Minibinder variants against the molybdopterin synthase sulfur carrier subunit

The target was the sulfur carrier subunit of molybdopterin synthase, a small protein that delivers sulfur during molybdenum cofactor synthesis. Its site comprised a largely hydrophobic face of strands, the adjoining loops and helices, and the C-terminal tail.

Target sequence: MTNSSSITVLYFAQVAELVGTRQENWPLSAELSVADWVESLVARYPQLAPLQRRLKIAVNQEYAHKQTLIRVGDEVAVFEPVTGG

Starting binder, a helical design of 94 residues: SAEDRIELLRREFRTWAVQFRYALEEDIDFDDLNEDERRDLLDIIDVLREFDEIYDAYIENPRNARRTLRRFERLYDRIDRAYRRLRRRIRRRR

Modelled complex:
């Protein structure tokens, strides 16, 4: 398999609309924090910038914090809270 | 394959459940919701319950993967629409 250094990213609702897909494989060569990864996400999809502070992240089906580490093979979900934070 | 798509949908439904748990515990106050908003929230709960029931039955006796996939796709559309409707209603009235 040639894709062993990646995470699976899931996008929901408005985030999926803005990104243009519900799922993608995201290359990841080393672990990093949720906070750092979100910076990379917004850099790749600048249309997410207005949502950035409201974005919530789940890692492997658990709600994650800014310091939570994302590792190769993880499933990362990106969503916006109902009330807008 | 249908089986691969079912597994992706299972992961998506598990994450819908995470979003719903966050909404109830950290994001919204259920007592502040109006009747339409409560109905949307109950619809989300019903979808998550129905998904779990169908998935559990499928895993115990994996048959009819294409039929199961179609049921999950319909449930996904339903929960996505209910979530967006709930969000729109809450933000509109603030």
């Amino acid at each position: 398999m040639t894709n062993s250094s990646s995470i699976t990213v899931l996008y929901f609702a408005q985030v999926a609309e803005l990104v243009g897909t519900r799922q993608e494989n995201w290359p990841l060569s080393a672990e990093l924090s949720v906070a750092d990864w979100v910076e990379s996400l917004v850099a790749r999809y600048p249309q997410l910038a207005p949502l950035q502070r409201r974005l919530k992240i789940a890692v492997n089906q658990e709600y994650a914090h800014k310091q939570t580490l994302i590792r190769v093979g993880d499933e990362v979900a990106v969503f916006e809270p109902v009330t807008g934070g | 394959s249908a089986e691969d798509r079912i597994e992706l949908l299972r992961r998506e439904f598990r994450t819908w459940a995470v979003q719903f748990r966050y909404a109830l515990e950290e994001d919204i106050d259920f007592d502040d919701l109006n009747e339409d908003e409560r109905r949307d929230l109950l619809d989300i709960i019903d979808v998550l319950r129905e998904f779990d029931e169908i998935y559990d039955a499928y895993i115990e006796n994996p048959r009819n993967a294409r039929r199961t996939l179609r049921r999950f796709e319909r449930l996904y559309d339903r929960i996505d629409r209910a979530y967006r409707r709930l969000r729109r209603r809450i933000r509109r009235r603030r």

All structures and changes in binding were predicted by computer, and none was measured at the bench. Each design was made from the incumbent, the best design up to that point, and compared with it. Residues belong to the binder unless marked as the target's.

The first design carried R14->K in helix 1, where the arginine lay against target Q61. Predicted affinity was about the same, and the start remained the incumbent. Lysine kept that contact, suggesting that either flexible, positive side chain suited the position.

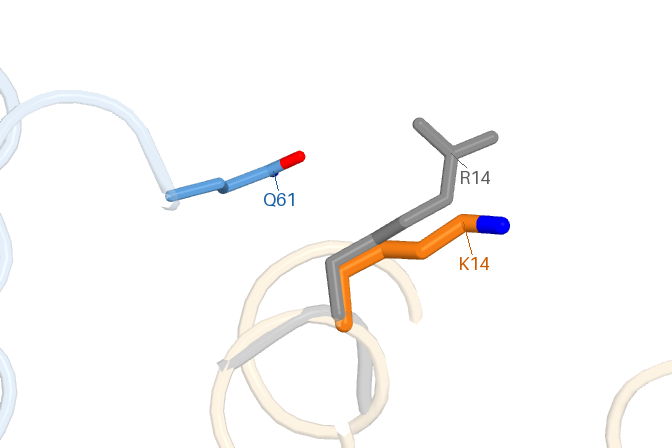
R14->K beside target Q61, with the old side chain in gray, the new one in orange and the target in blue. These views use one predicted model apiece and draw its polar contacts as dashes; the text counts only contacts that most of the models share.

Y76->D replaced a helix 3 tyrosine that rested on target R22. The design scored below the incumbent. It could not be placed reliably on the target, so its contacts were unknown. Although aspartate can pair with arginine, the ring's broad surface may have been more useful here.

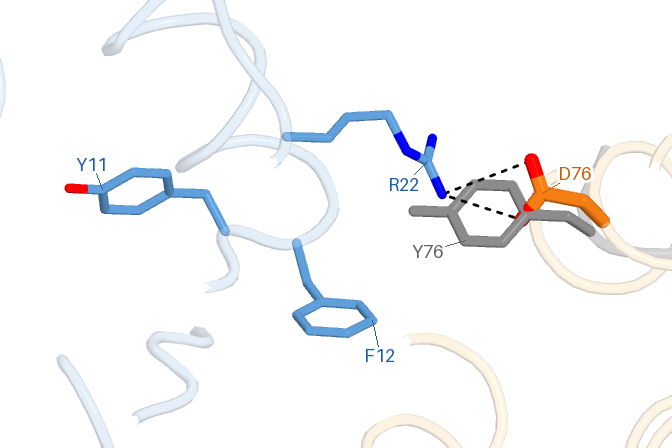
Y76->D with target Y11, F12 and R22.

In helix 1, W16->F shrank the aromatic side chain that met target F12. The edit was predicted to weaken binding. No dependable binding geometry emerged, but phenylalanine may have covered F12 less fully than the larger tryptophan.

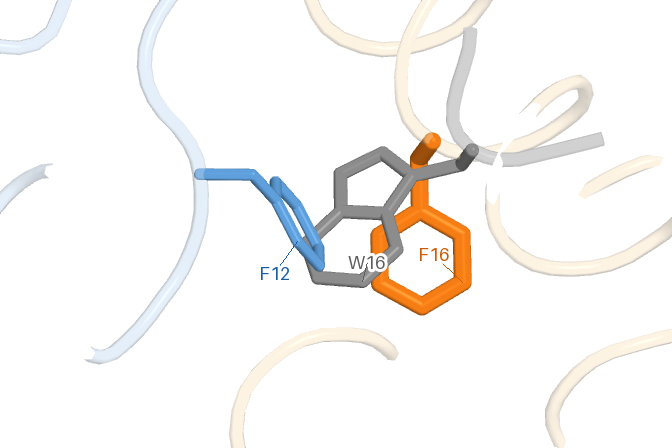
W16->F with target F12.

R11->Y removed a helix 1 arginine that lay along target E75 and formed a salt bridge with it. The result was a large predicted loss. The binder's placement became uncertain, plausibly because a neutral, rigid ring could not replace the charge pairing at this acidic strand residue.

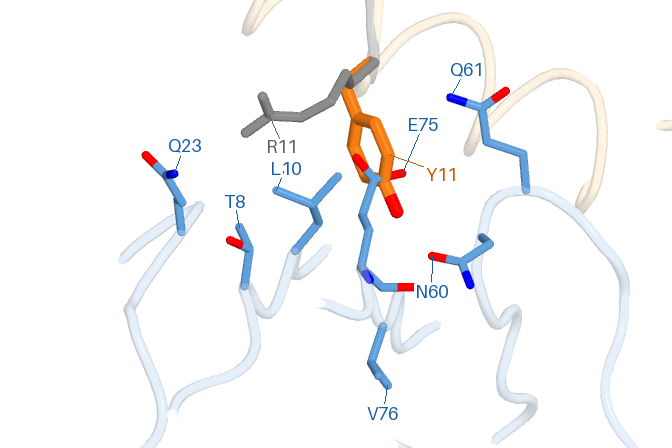
R11->Y laid onto the earlier design's pose, with target residues including L10, Q23 and E75.

T15->V changed a helix 1 threonine seated against target F12 and A77. Predicted affinity was much higher, and this design became the incumbent. Valine touched the same two residues. It has nearly the shape of threonine, with a methyl in place of the hydroxyl, so it probably avoided the cost of burying a polar group on a nonpolar surface. Elsewhere, L86 met target V82, while R91 lost its hydrogen bonds to the backbone of target P81 and V82.

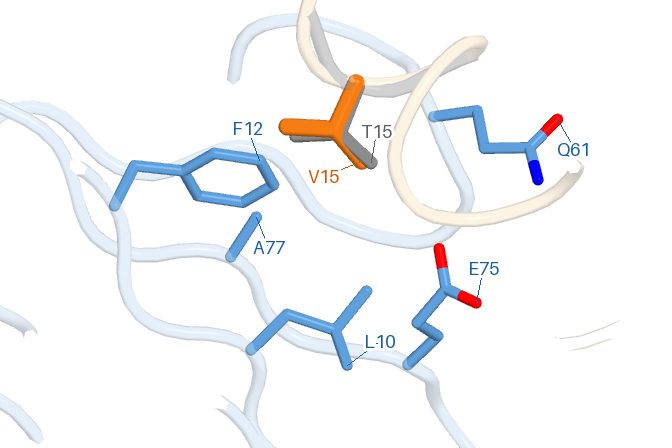
T15->V with target L10, F12, Q61, E75 and A77.

At the end of helix 1, D27->T altered an aspartate that lay against P81, V82 and T83 of the target's tail, hydrogen bonding to the backbone of the latter two and to the T83 side chain. This brought a predicted loss. Threonine only touched target T83 and made none of those bonds. A carboxylate is well suited to accepting hydrogen bonds from consecutive backbone amides, which a lone hydroxyl likely could not reproduce.

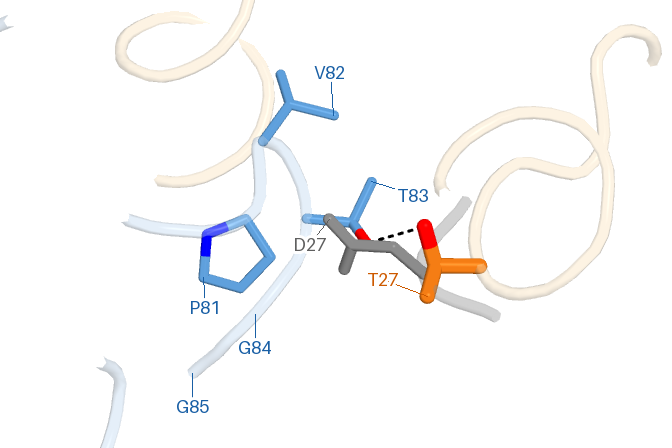
D27->T with target P81 through G85.

Q19->A shortened a helix 1 glutamine that contacted target F12 and F79. The design scored level with the incumbent and was not kept. Alanine still reached both rings, while other contacts shifted, including loss of the salt bridge from R11 to target E75. The glutamine's amide apparently added little on this aromatic patch.

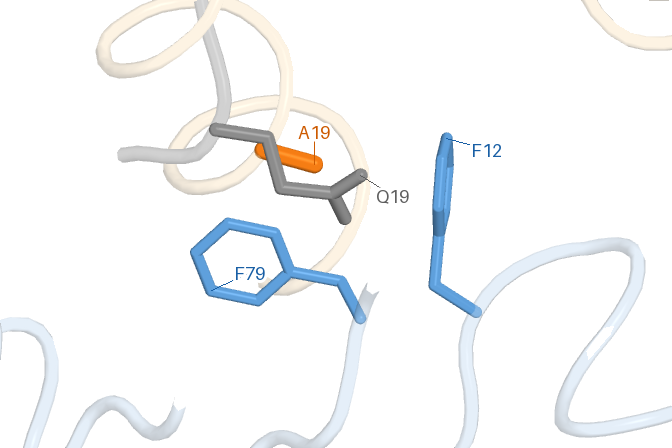
Q19->A with target F12 and F79.

R87->E reversed a charge in helix 3, where arginine formed a salt bridge with target E80, hydrogen bonded to the backbone of target P81 and leaned on target V82. Predicted affinity was far lower. The modelled complex was too uncertain to read, but glutamate would presumably have turned the attraction to target E80 into repulsion.

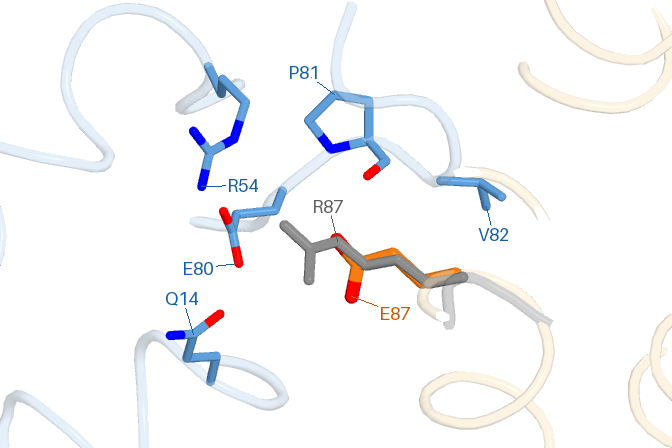
R87->E laid onto the earlier design's pose, with target Q14, R54, E80, P81 and V82.

Y22->W enlarged a helix 1 ring lying among target K56, Y63 and P81. Predicted binding was essentially unchanged, so tyrosine stayed. Tryptophan met the same partners, which suggested that either aromatic surface would serve.

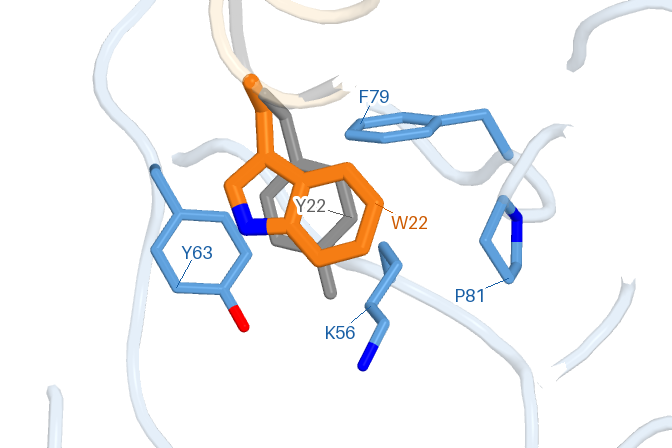
Y22->W with target K56, Y63, F79 and P81.

In helix 2, E53->R reversed the charge of a residue with no consistent contact with the target. There was no clear predicted gain or loss, and the incumbent stood. Arginine found no regular partner either, probably being too far from the site for its charge to matter.

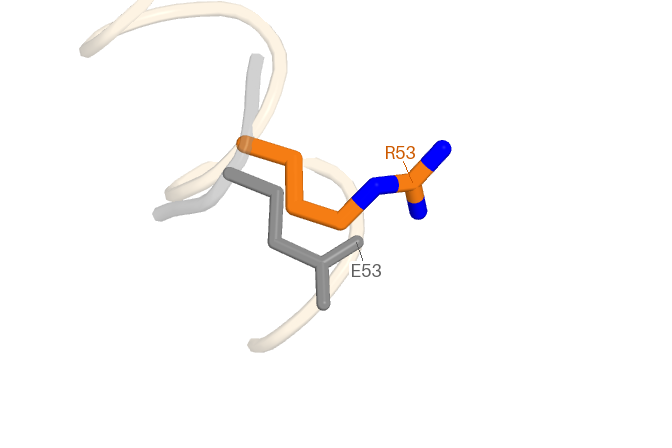
E53->R, with no target residue near enough to draw.

F20->L replaced a helix 1 phenylalanine that had no lasting contact with the target. The design scored above the incumbent and succeeded it, carrying T15->V/F20->L forward. Leucine also stayed off the target, so the contacts did not explain the gain. A change in packing among the binder's own helices was one possibility.

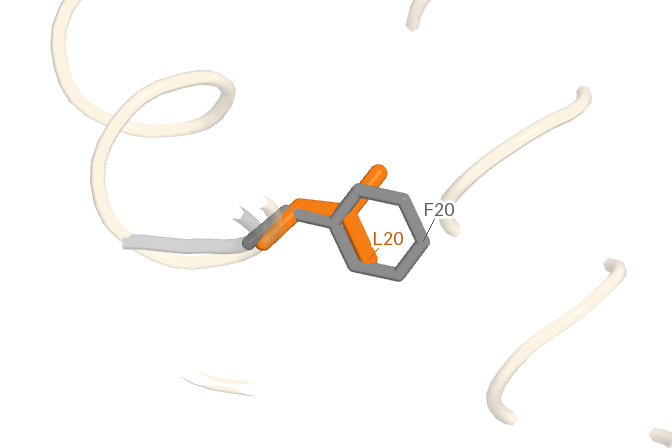
F20->L, with no target residue within drawing range.

D80->F put a ring in place of a helix 3 aspartate that only grazed target A13. The edit was predicted to weaken binding greatly. Phenylalanine pressed against target A13 and E17, and some contacts formed elsewhere, but R84 lost both its packing and its backbone hydrogen bond at target A13, and D27 came away from target V82. The ring may have crowded R84 out of position.

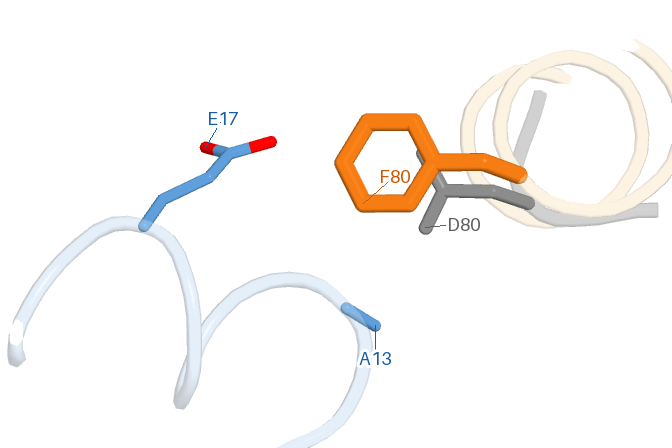
D80->F with target A13 and E17.

D80->K gave the same aspartate, at the edge of target A13, a positive replacement. This design scored far below the incumbent. Lysine made no stable contact with the target, yet the surrounding contacts changed just as they had with phenylalanine. Crowding by a ring therefore could not explain both results. More likely the aspartate itself mattered, perhaps by holding R84 in place from one helical turn away.

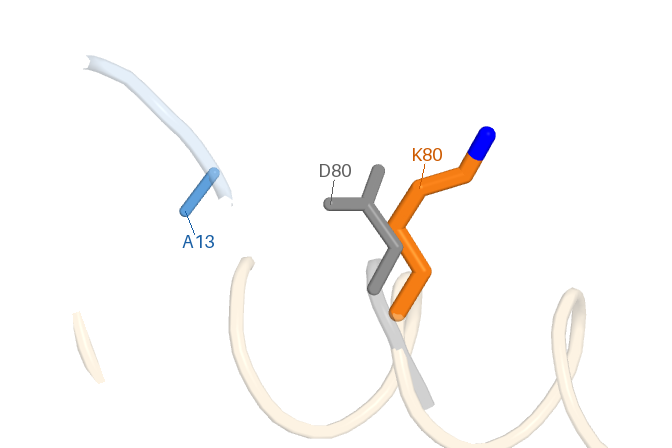
D80->K with target A13.

D27->Y exchanged the aspartate that hydrogen bonded to target V82 and T83 for an aromatic residue. A large predicted loss followed. Like threonine, tyrosine touched only target T83 and lost the hydrogen bonds. Both results pointed to a need for the carboxylate, and the ring's bulk may have added to the cost.

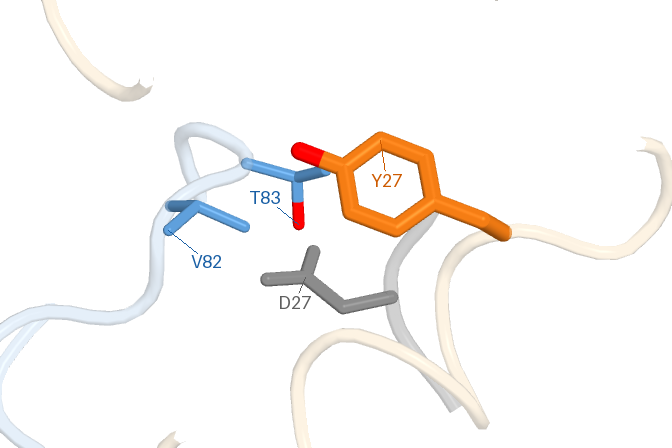
D27->Y with target V82 and T83, the old binder laid onto the new pose.

Near the end of helix 3, R91->W replaced an arginine that sat close to the like charge of target R54. Predicted affinity hardly moved, and the edit was dropped. Tryptophan lay against target R54, T83 and G84 and hydrogen bonded to the backbone of target V82. The added contacts did not account for the flat outcome, though they may have been worth little so near the tip of the tail.

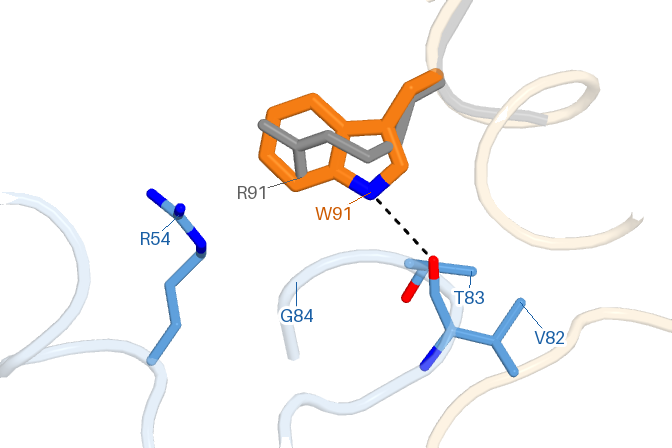
R91->W with target R54, V82, T83 and G84.

A23->S added a hydroxyl to a helix 1 alanine that lightly brushed target V82. Predicted affinity was lower. Serine made fuller contact with that valine, while D27 lost its packing there. A polar group was probably a poor neighbor for the valine's methyl groups.

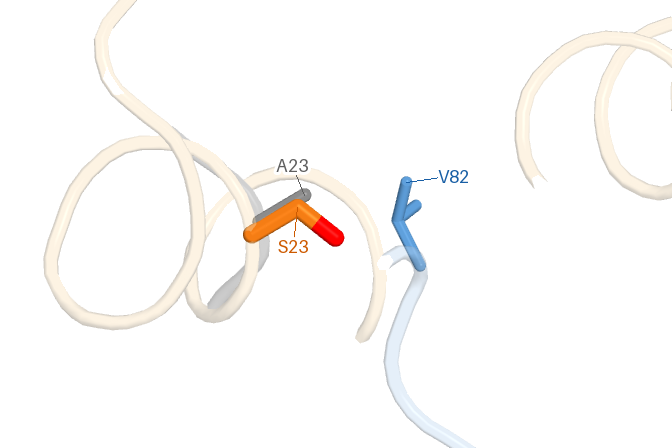
A23->S with target V82.

R14->Y replaced the helix 1 arginine resting on target Q61. The predicted loss was large. The binder had no reliable placement, leaving the cause open. Since lysine had been tolerated, the position seemed to need flexibility, positive charge or both.

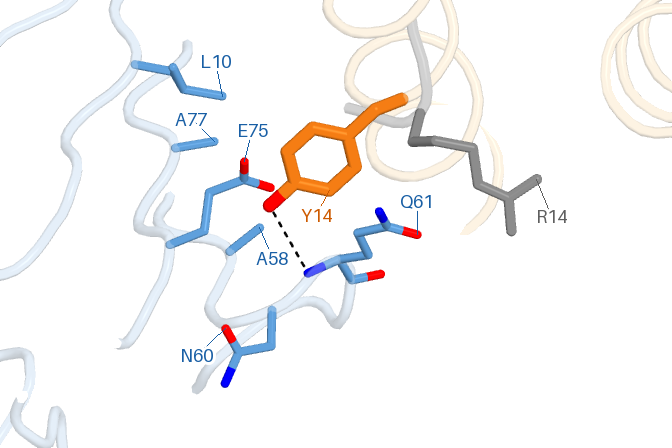
R14->Y with target residues including N60, Q61 and E75.

Q19->I put a branched hydrocarbon in place of the glutamine lying on target F12 and F79. It was predicted to strengthen binding, and the design became the incumbent. Isoleucine kept both contacts. In addition, Y22 reached target F79, and Y83 met target A13 and hydrogen bonded to the backbone of target V82. Alanine had made no difference in an earlier incumbent, so the benefit likely came from filling the space with nonpolar bulk, beyond simply removing the amide.

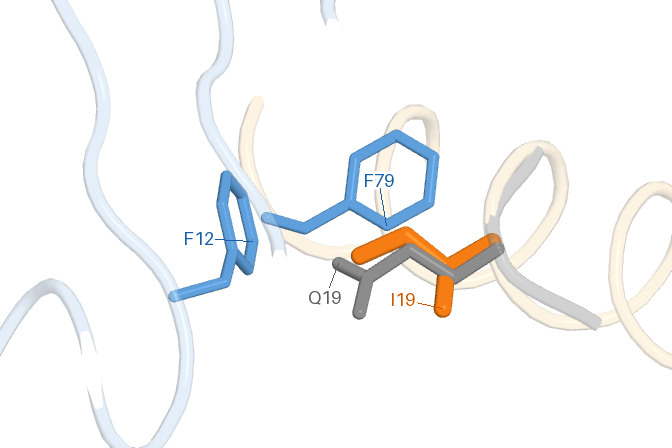
Q19->I with target F12 and F79.

The best design overall carried T15->V/Q19->I/F20->L. Its predicted affinity was far higher than that of the start, and its interface was modelled with confidence.

Final sequence: SAEDRIELLRREFRVWAVILRYALEEDIDFDDLNEDERRDLLDIIDVLREFDEIYDAYIENPRNARRTLRRFERLYDRIDRAYRRLRRRIRRRR

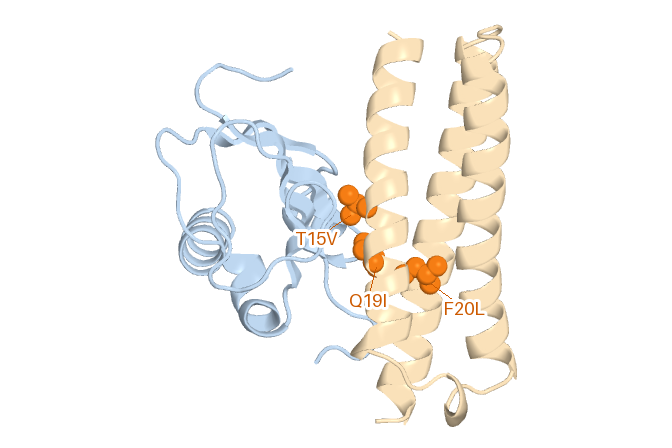
The whole final complex, with the target in pale blue, the binder in pale orange and the side chains of T15->V/Q19->I/F20->L as orange spheres.

The predictions favored a binder that covered target F12, A77 and F79 with nonpolar side chains: valine at 15, tryptophan at 16 and isoleucine at 19. Beside this core, either tyrosine or tryptophan served at 22, and leucine was preferred to phenylalanine at 20 despite having no steady contact. Around it, the predictions favored charged residues with specific partners: D27 for the backbone of the target's tail, R11 for target E75 and R87 for target E80. They also favored keeping arginine or lysine at 14, tyrosine at 76 against target R22, and aspartate at 80, possibly as a support for R84. The changes to avoid were hydroxyls at 15 or 23, tyrosine at 11 or 14, a smaller ring at 16, an acid at 76 or 87, and loss of the aspartate at 27 or 80.